Target, the nucleoid-associated protein H7X95_02860 from Myxococcia: MEDPGDSRSLRDLVQTAQRIQSEVARIKDELSSKTAEGESGGGLVRCVVSGTGEVLEVCIDPTFPTFGPLENTANRKMLEDLIVGAVNVALARAQELAKQEISQVTGGLPMPPGMFGA

Starting design, a 94-residue minibinder: QRLSRRDRARFSSALLGFAVYILRERAREKDFPEAYEEFRAIFREALRRGRRSPEDIVIDAIREVFRRFGVEEISERELRRALRRYLRRWRRRQ

Predicted starting complex, target first:
Amino acid sequence: MEDPGDSRSLRDLVQTAQRIQSEVARIKDELSSKTAEGESGGGLVRCVVSGTGEVLEVCIDPTFPTFGPLENTANRKMLEDLIVGAVNVALARAQELAKQEISQVTGGLPMPPGMFGA
Amino acid sequence: QRLSRRDRARFSSALLGFAVYILRERAREKDFPEAYEEFRAIFREALRRGRRSPEDIVIDAIREVFRRFGVEEISERELRRALRRYLRRWRRRQ
Repeated sequence: MEDPGDSRSLRDLVQTAQRIQSEVARIKDELSSKTAEGESGGGLVRCVVSGTGEVLEVCIDPTFPTFGPLENTANRKMLEDLIVGAVNVALARAQELAKQEISQVTGGLPMPPGMFGA
Repeated sequence: QRLSRRDRARFSSALLGFAVYILRERAREKDFPEAYEEFRAIFREALRRGRRSPEDIVIDAIREVFRRFGVEEISERELRRALRRYLRRWRRRQ
């Protein structure tokens, strides 16, 4: 047995969800051409990622290693830590960019679970 | 507040970058590799225990390393201010 108000409400909900999914897919395509940057160690390592989270570039400042050769394990671990830090900052900024773009399409409503992968 | 596992990992890696930044400015160049290694050990062990905020841990670990290596002590207040300034560059303002 179908309530007229219930049928109309369900159809409106489905149409809205389908429109939002379509706009999110479009935004994901646009985000792949945008970038976000991260740095670590006060600029010793920089990283560029796409708006969708692909790592595009890692740059190590030419003054590294000012503290000795990479054969020294402590210096090598430090560089590895700086790279991880720069990448993680860049990824966090890309995630914020994506959240902001998607929020504008949803009118501020939360993203459905799993739609953008996080 | 509790951060997700991913957000905690990202924040912790940013704090390692701060430690490199501060040690590079304050520690003697010849001591820096050992000072960083000591800092890293203290920081990771305290994080593994999980009872303190990562910000408190990094501050305490840096100050302990400074004490061990004879670096001129920086007040906790000054170090926290430097950390906050560093972290603003880590995140953009809305």

The site on the target comprised helical residues, including F67, M78, D81, L82, N88 and V89, beside strand residues E39 and L44 and a loop at G41 and G42. The binder faced it with helices 1, 2 and 4. All structures and binding outcomes described here were computed, not measured. Each step modified the working design, the best obtained up to that point.

## Step 1: G17F

Binder G17, in helix 1, lay just within reach of target S40, G41 and L82. G17F was predicted to impair binding and was dropped. The variant could not be placed reliably on the target, probably because this close approach left no room for a ring.

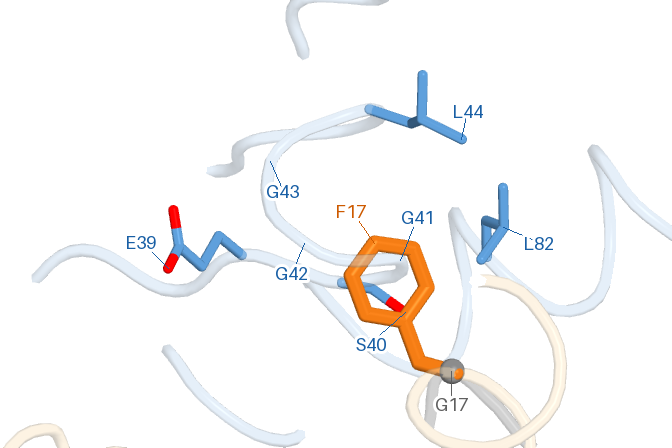
G17F laid onto the earlier design's pose near target S40, G41 and L82, with the old side chain gray, the new one orange and target residues blue. These views use one predicted model apiece and draw its polar contacts as dashes; the discussion ignores those that don't recur across predictions.

## Step 2: F32H

F32H altered a helix 2 residue that rested against target F67 and M78. Predicted affinity was essentially unchanged, and F32 stayed. Histidine contacted only F67; elsewhere, binder E29 reached target T66 and binder S13 lost its hydrogen bond to target N88. These changes may have offset one another.

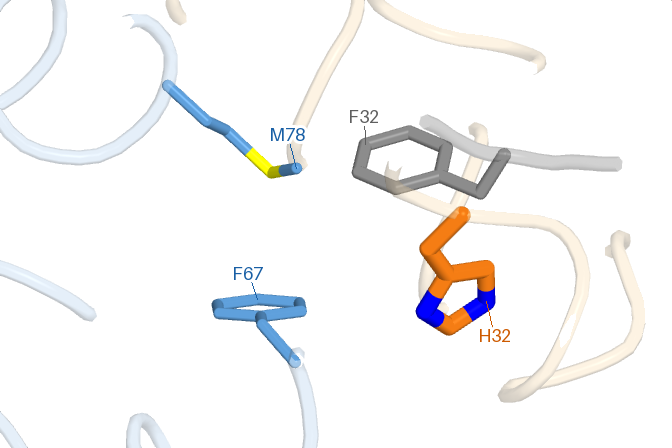
F32H beside target F67 and M78.

## Step 3: E29Q

Binder E29, in helix 2, only grazed target T66. E29Q scored level with the working design and was not kept. Glutamine was equally peripheral, suggesting that the charge mattered little.

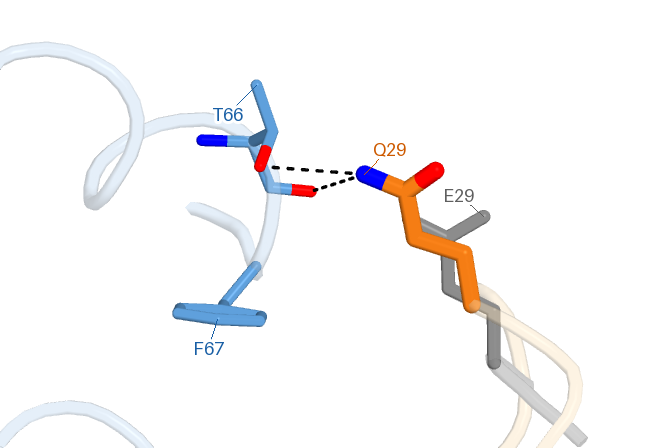
E29Q near target T66 and F67.

## Step 4: R24A

R24A shortened a helix 1 side chain that lay against target L44 and F67 and hydrogen-bonded to T63. The variant was a poorer predicted binder, so R24 remained. No dependable complex emerged, plausibly because alanine offered neither arginine's long packing surface nor its polar tip.

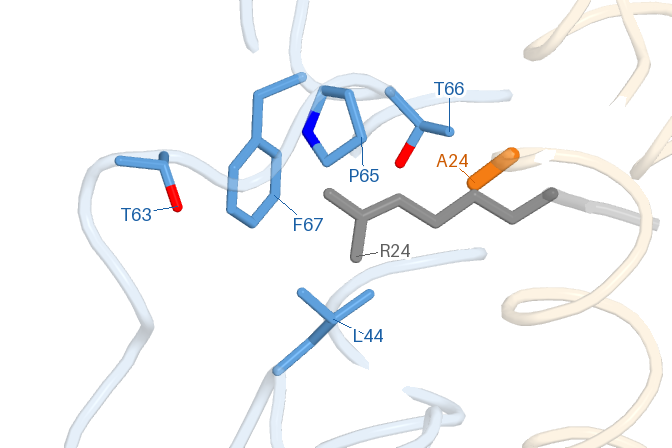
R24A with target L44, T63 and F67.

## Step 5: L16K+E37S

Binder L16, in helix 1, contacted target D81, and binder E37, in helix 2, contacted target A74. L16K+E37S was predicted to improve binding and became the working design. K16 formed a salt bridge with D81, while S37 largely withdrew from A74. Binder R40 gained contact with target K77, and binder R89 lost its salt bridge to target E39. Lysine likely suited the acidic D81 better than leucine did, although neither substitution was tested alone.

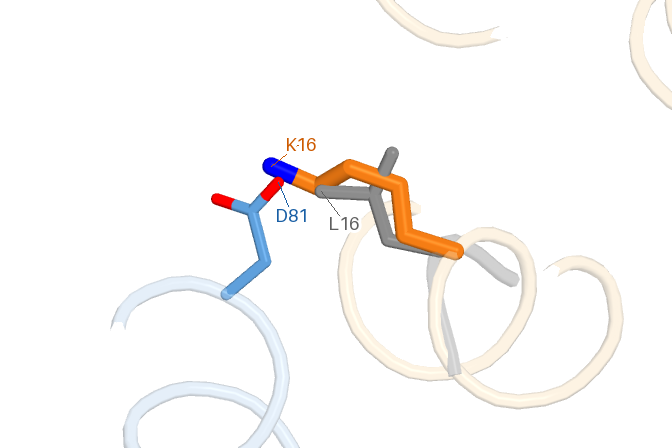
L16K beside target D81.

## Step 6: R40K

In helix 2, binder R40 touched target K77 and formed a salt bridge with D81. R40K scored below the working design and was discarded. Its binding mode was uncertain despite the retained charge, suggesting a need for arginine's reach or its broad hydrogen-bonding group.

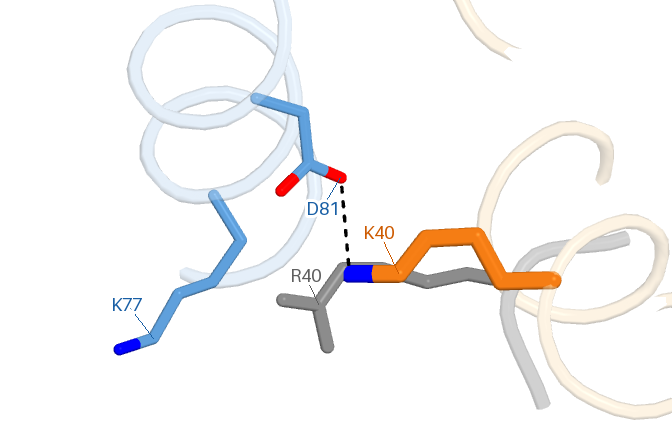
R40K with target K77 and D81.

## Step 7: Y21W

Y21W enlarged the helix 1 ring that covered target G41 and G42. Predicted binding hardly changed, and Y21 was retained. Tryptophan covered the same glycines, although binder W90 lost its backbone hydrogen bond to target R93. The loop apparently accepted either flat ring.

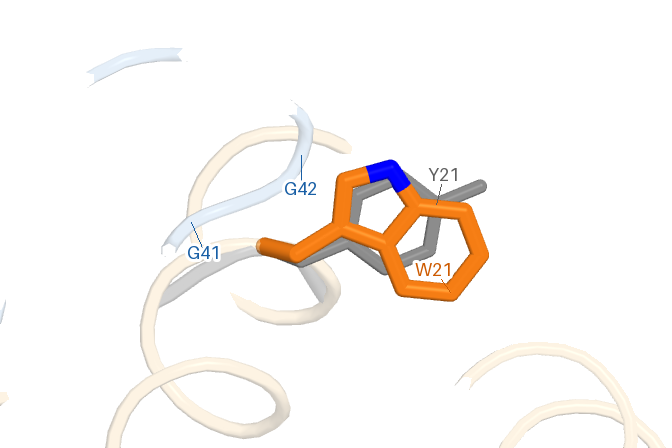
Y21W beside target G41 and G42.

## Step 8: V20W

Binder V20, in helix 1, nestled against target M78 and L82. With V20W, predicted affinity was far lower, and the substitution was rejected. No reliable bound arrangement was found; the indole was probably too large for this hydrophobic space.

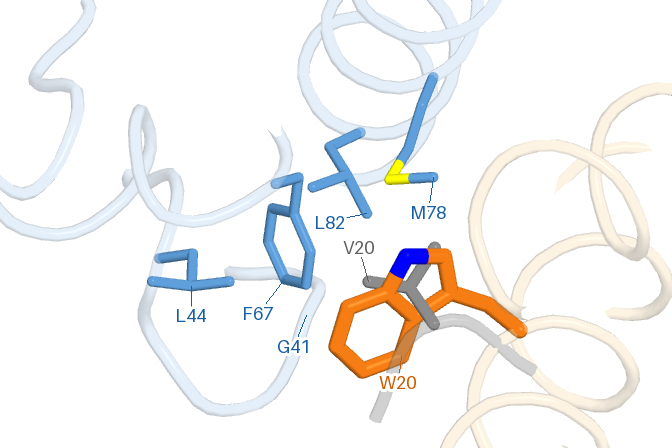
V20W among target L44, F67, M78 and L82.

## Step 9: R40N

R40N replaced the binder arginine that contacted target K77 and paired with D81. It scored far below the working design, leaving R40 in place. The complex could not be modelled with confidence. Asparagine sacrificed both charge and length, which may explain why it fared worse than lysine.

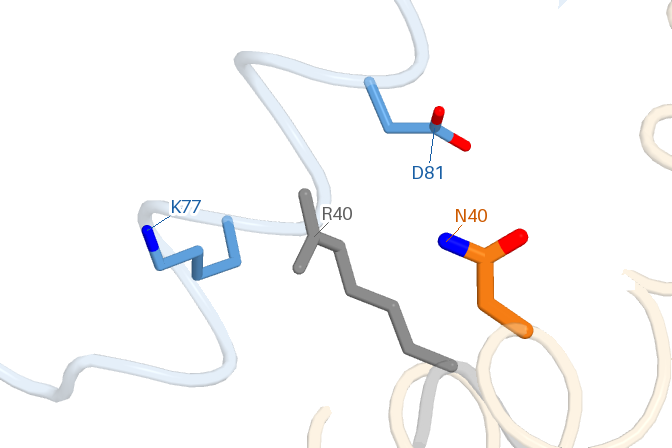
R40N with target K77 and D81.

## Step 10: S12V

Binder S12, in helix 1, had no consistent contact with the target. The S12V variant was a better predicted binder and was carried forward. Valine also lacked a steady partner, while binder P33 shifted from target N75 to F67. The contacts did not clearly explain the gain.

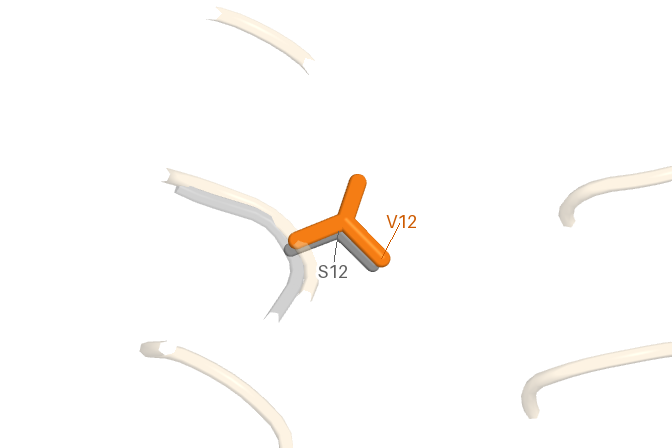
S12V, with no target residue close enough to be drawn.

## Step 11: R10K+F32A

Binder R10, in helix 1, lay along target N88 and A92 and hydrogen-bonded to Q95; binder F32 met target F67 and M78. R10K+F32A was predicted to impair binding, and neither substitution was kept. K10 retained only N88, and A32 only F67. Binder E29 and P33 gained contacts, but binder V20 and R40 lost target G41 and K77, respectively. Either shortened side chain could have been responsible.

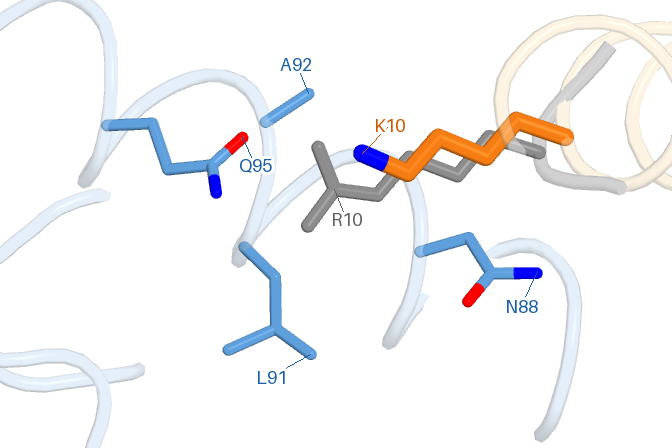
R10K near target N88, L91, A92 and Q95.

## Step 12: F32V

F32V changed only the binder ring lying against target F67 and M78. Predicted affinity was higher, and V32 entered the working design. Valine kept both partners. Binder E29 gained contact with F67 and a hydrogen bond to target T66, and binder R24 bonded to the target G41 backbone. Binder K16 lost its salt bridge, and R40 its contact with target K77. A compact hydrophobic group may have allowed a closer fit while preserving the M78 contact that histidine and alanine lacked.

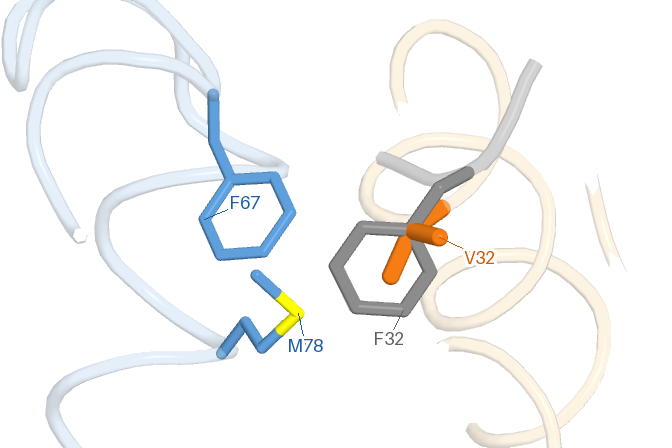
F32V beside target F67 and M78.

## Step 13: W90L

In helix 4, binder W90 leaned on target V89. W90L scored above the working design and was adopted. Leucine touched target E39 as well as V89, and its backbone hydrogen-bonded to target R93, a bond that binder R89 gave up. The binder's own R93 also reached E39. The smaller side chain probably let this end of the binder settle against the strand.

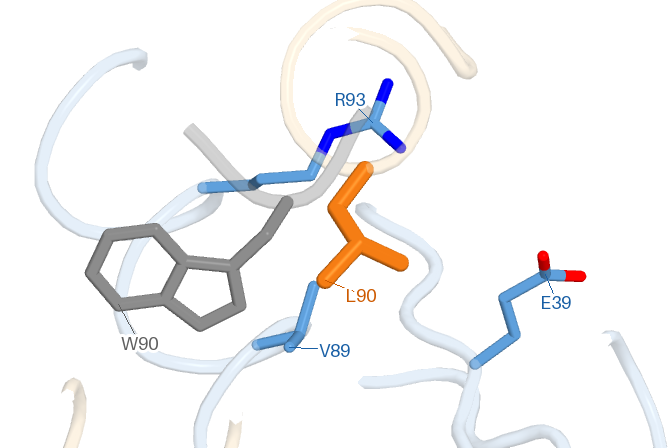
W90L with target E39, V89 and R93.

## Step 14: R6K+G17R

Both positions lay in helix 1, where binder R6 brushed target Q95 and G17 skirted target S40, G41 and L82. R6K+G17R gave a far poorer predicted binder and was abandoned. Its position on the target was unresolved. Crowding at position 17 would agree with G17F, but a contribution from R6K could not be excluded.

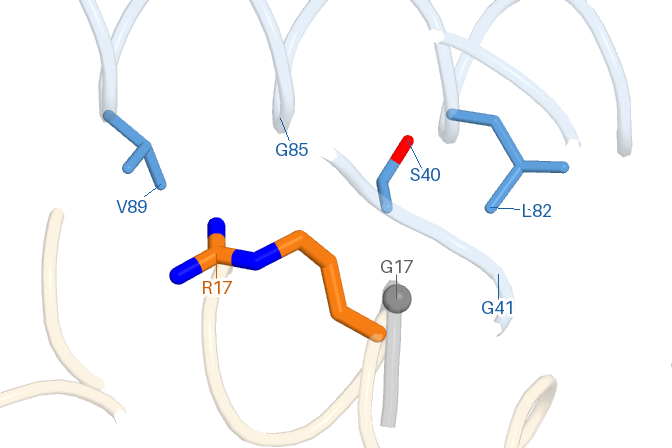
G17R near target S40, G41, L82 and G85.

## Step 15: E29Q

Binder E29 now hydrogen-bonded to target T66 and rested on F67. In this setting, E29Q left predicted affinity about the same and was not adopted. Glutamine preserved both interactions, which apparently required no negative charge.

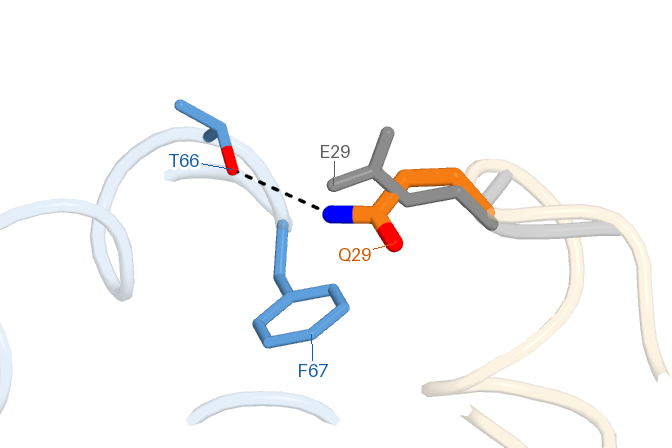
E29Q beside target T66 and F67.

## Step 16: Y36M+R92M

Binder Y36, in helix 2, contacted target M78 and hydrogen-bonded to D81; binder R92, in helix 4, scarcely reached target R93. Y36M+R92M scored below the working design and was set aside. M36 kept only M78, while M92 met target V89. Binder K16 and R40 no longer packed against D81, other hydrogen bonds rearranged, and binder R91 approached the like-charged target R93. Weakened contact around D81 was a plausible cause, although the substitutions were not separated.

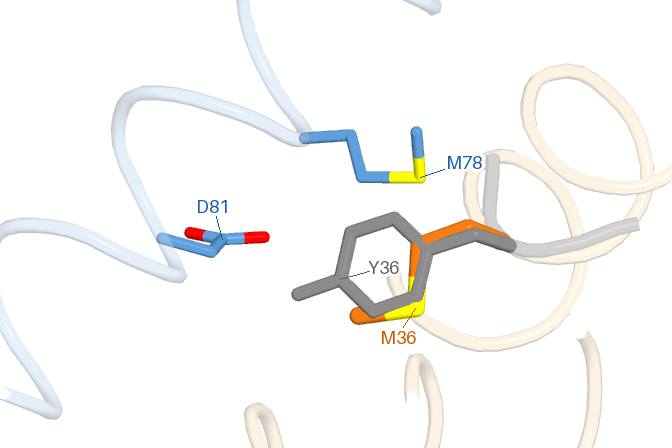
Y36M with target M78 and D81.

## Final design and target preferences

The best design carried S12V+L16K+F32V+E37S+W90L and was a far better predicted binder than the starting design, with a confidently modelled interface.

Final sequence: QRLSRRDRARFVSALKGFAVYILRERAREKDVPEAYSEFRAIFREALRRGRRSPEDIVIDAIREVFRRFGVEEISERELRRALRRYLRRLRRRQ

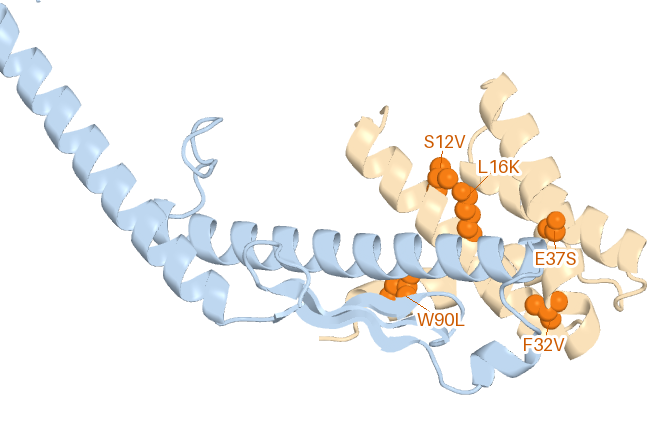
The final complex, with the target pale blue, the binder pale orange and side chains that differ from the start as orange spheres.

The predictions favored compact hydrophobic binder residues: V20 against target M78 and L82, V32 against F67 and M78, and L90 against V89. They also favored long arginines, with binder R24 spanning target L44, F67 and the G41 backbone, and binder R40 pairing with target D81. Binder Y36 and K16 also met D81, and R10 reached target Q95, though their individual importance was not isolated. Binder position 21 tolerated tyrosine or tryptophan, and position 29 glutamate or glutamine; valine was favored at 12 for unclear reasons. The changes to avoid, on these predictions, were adding bulk at binder G17 or V20 and shortening R24 or R40.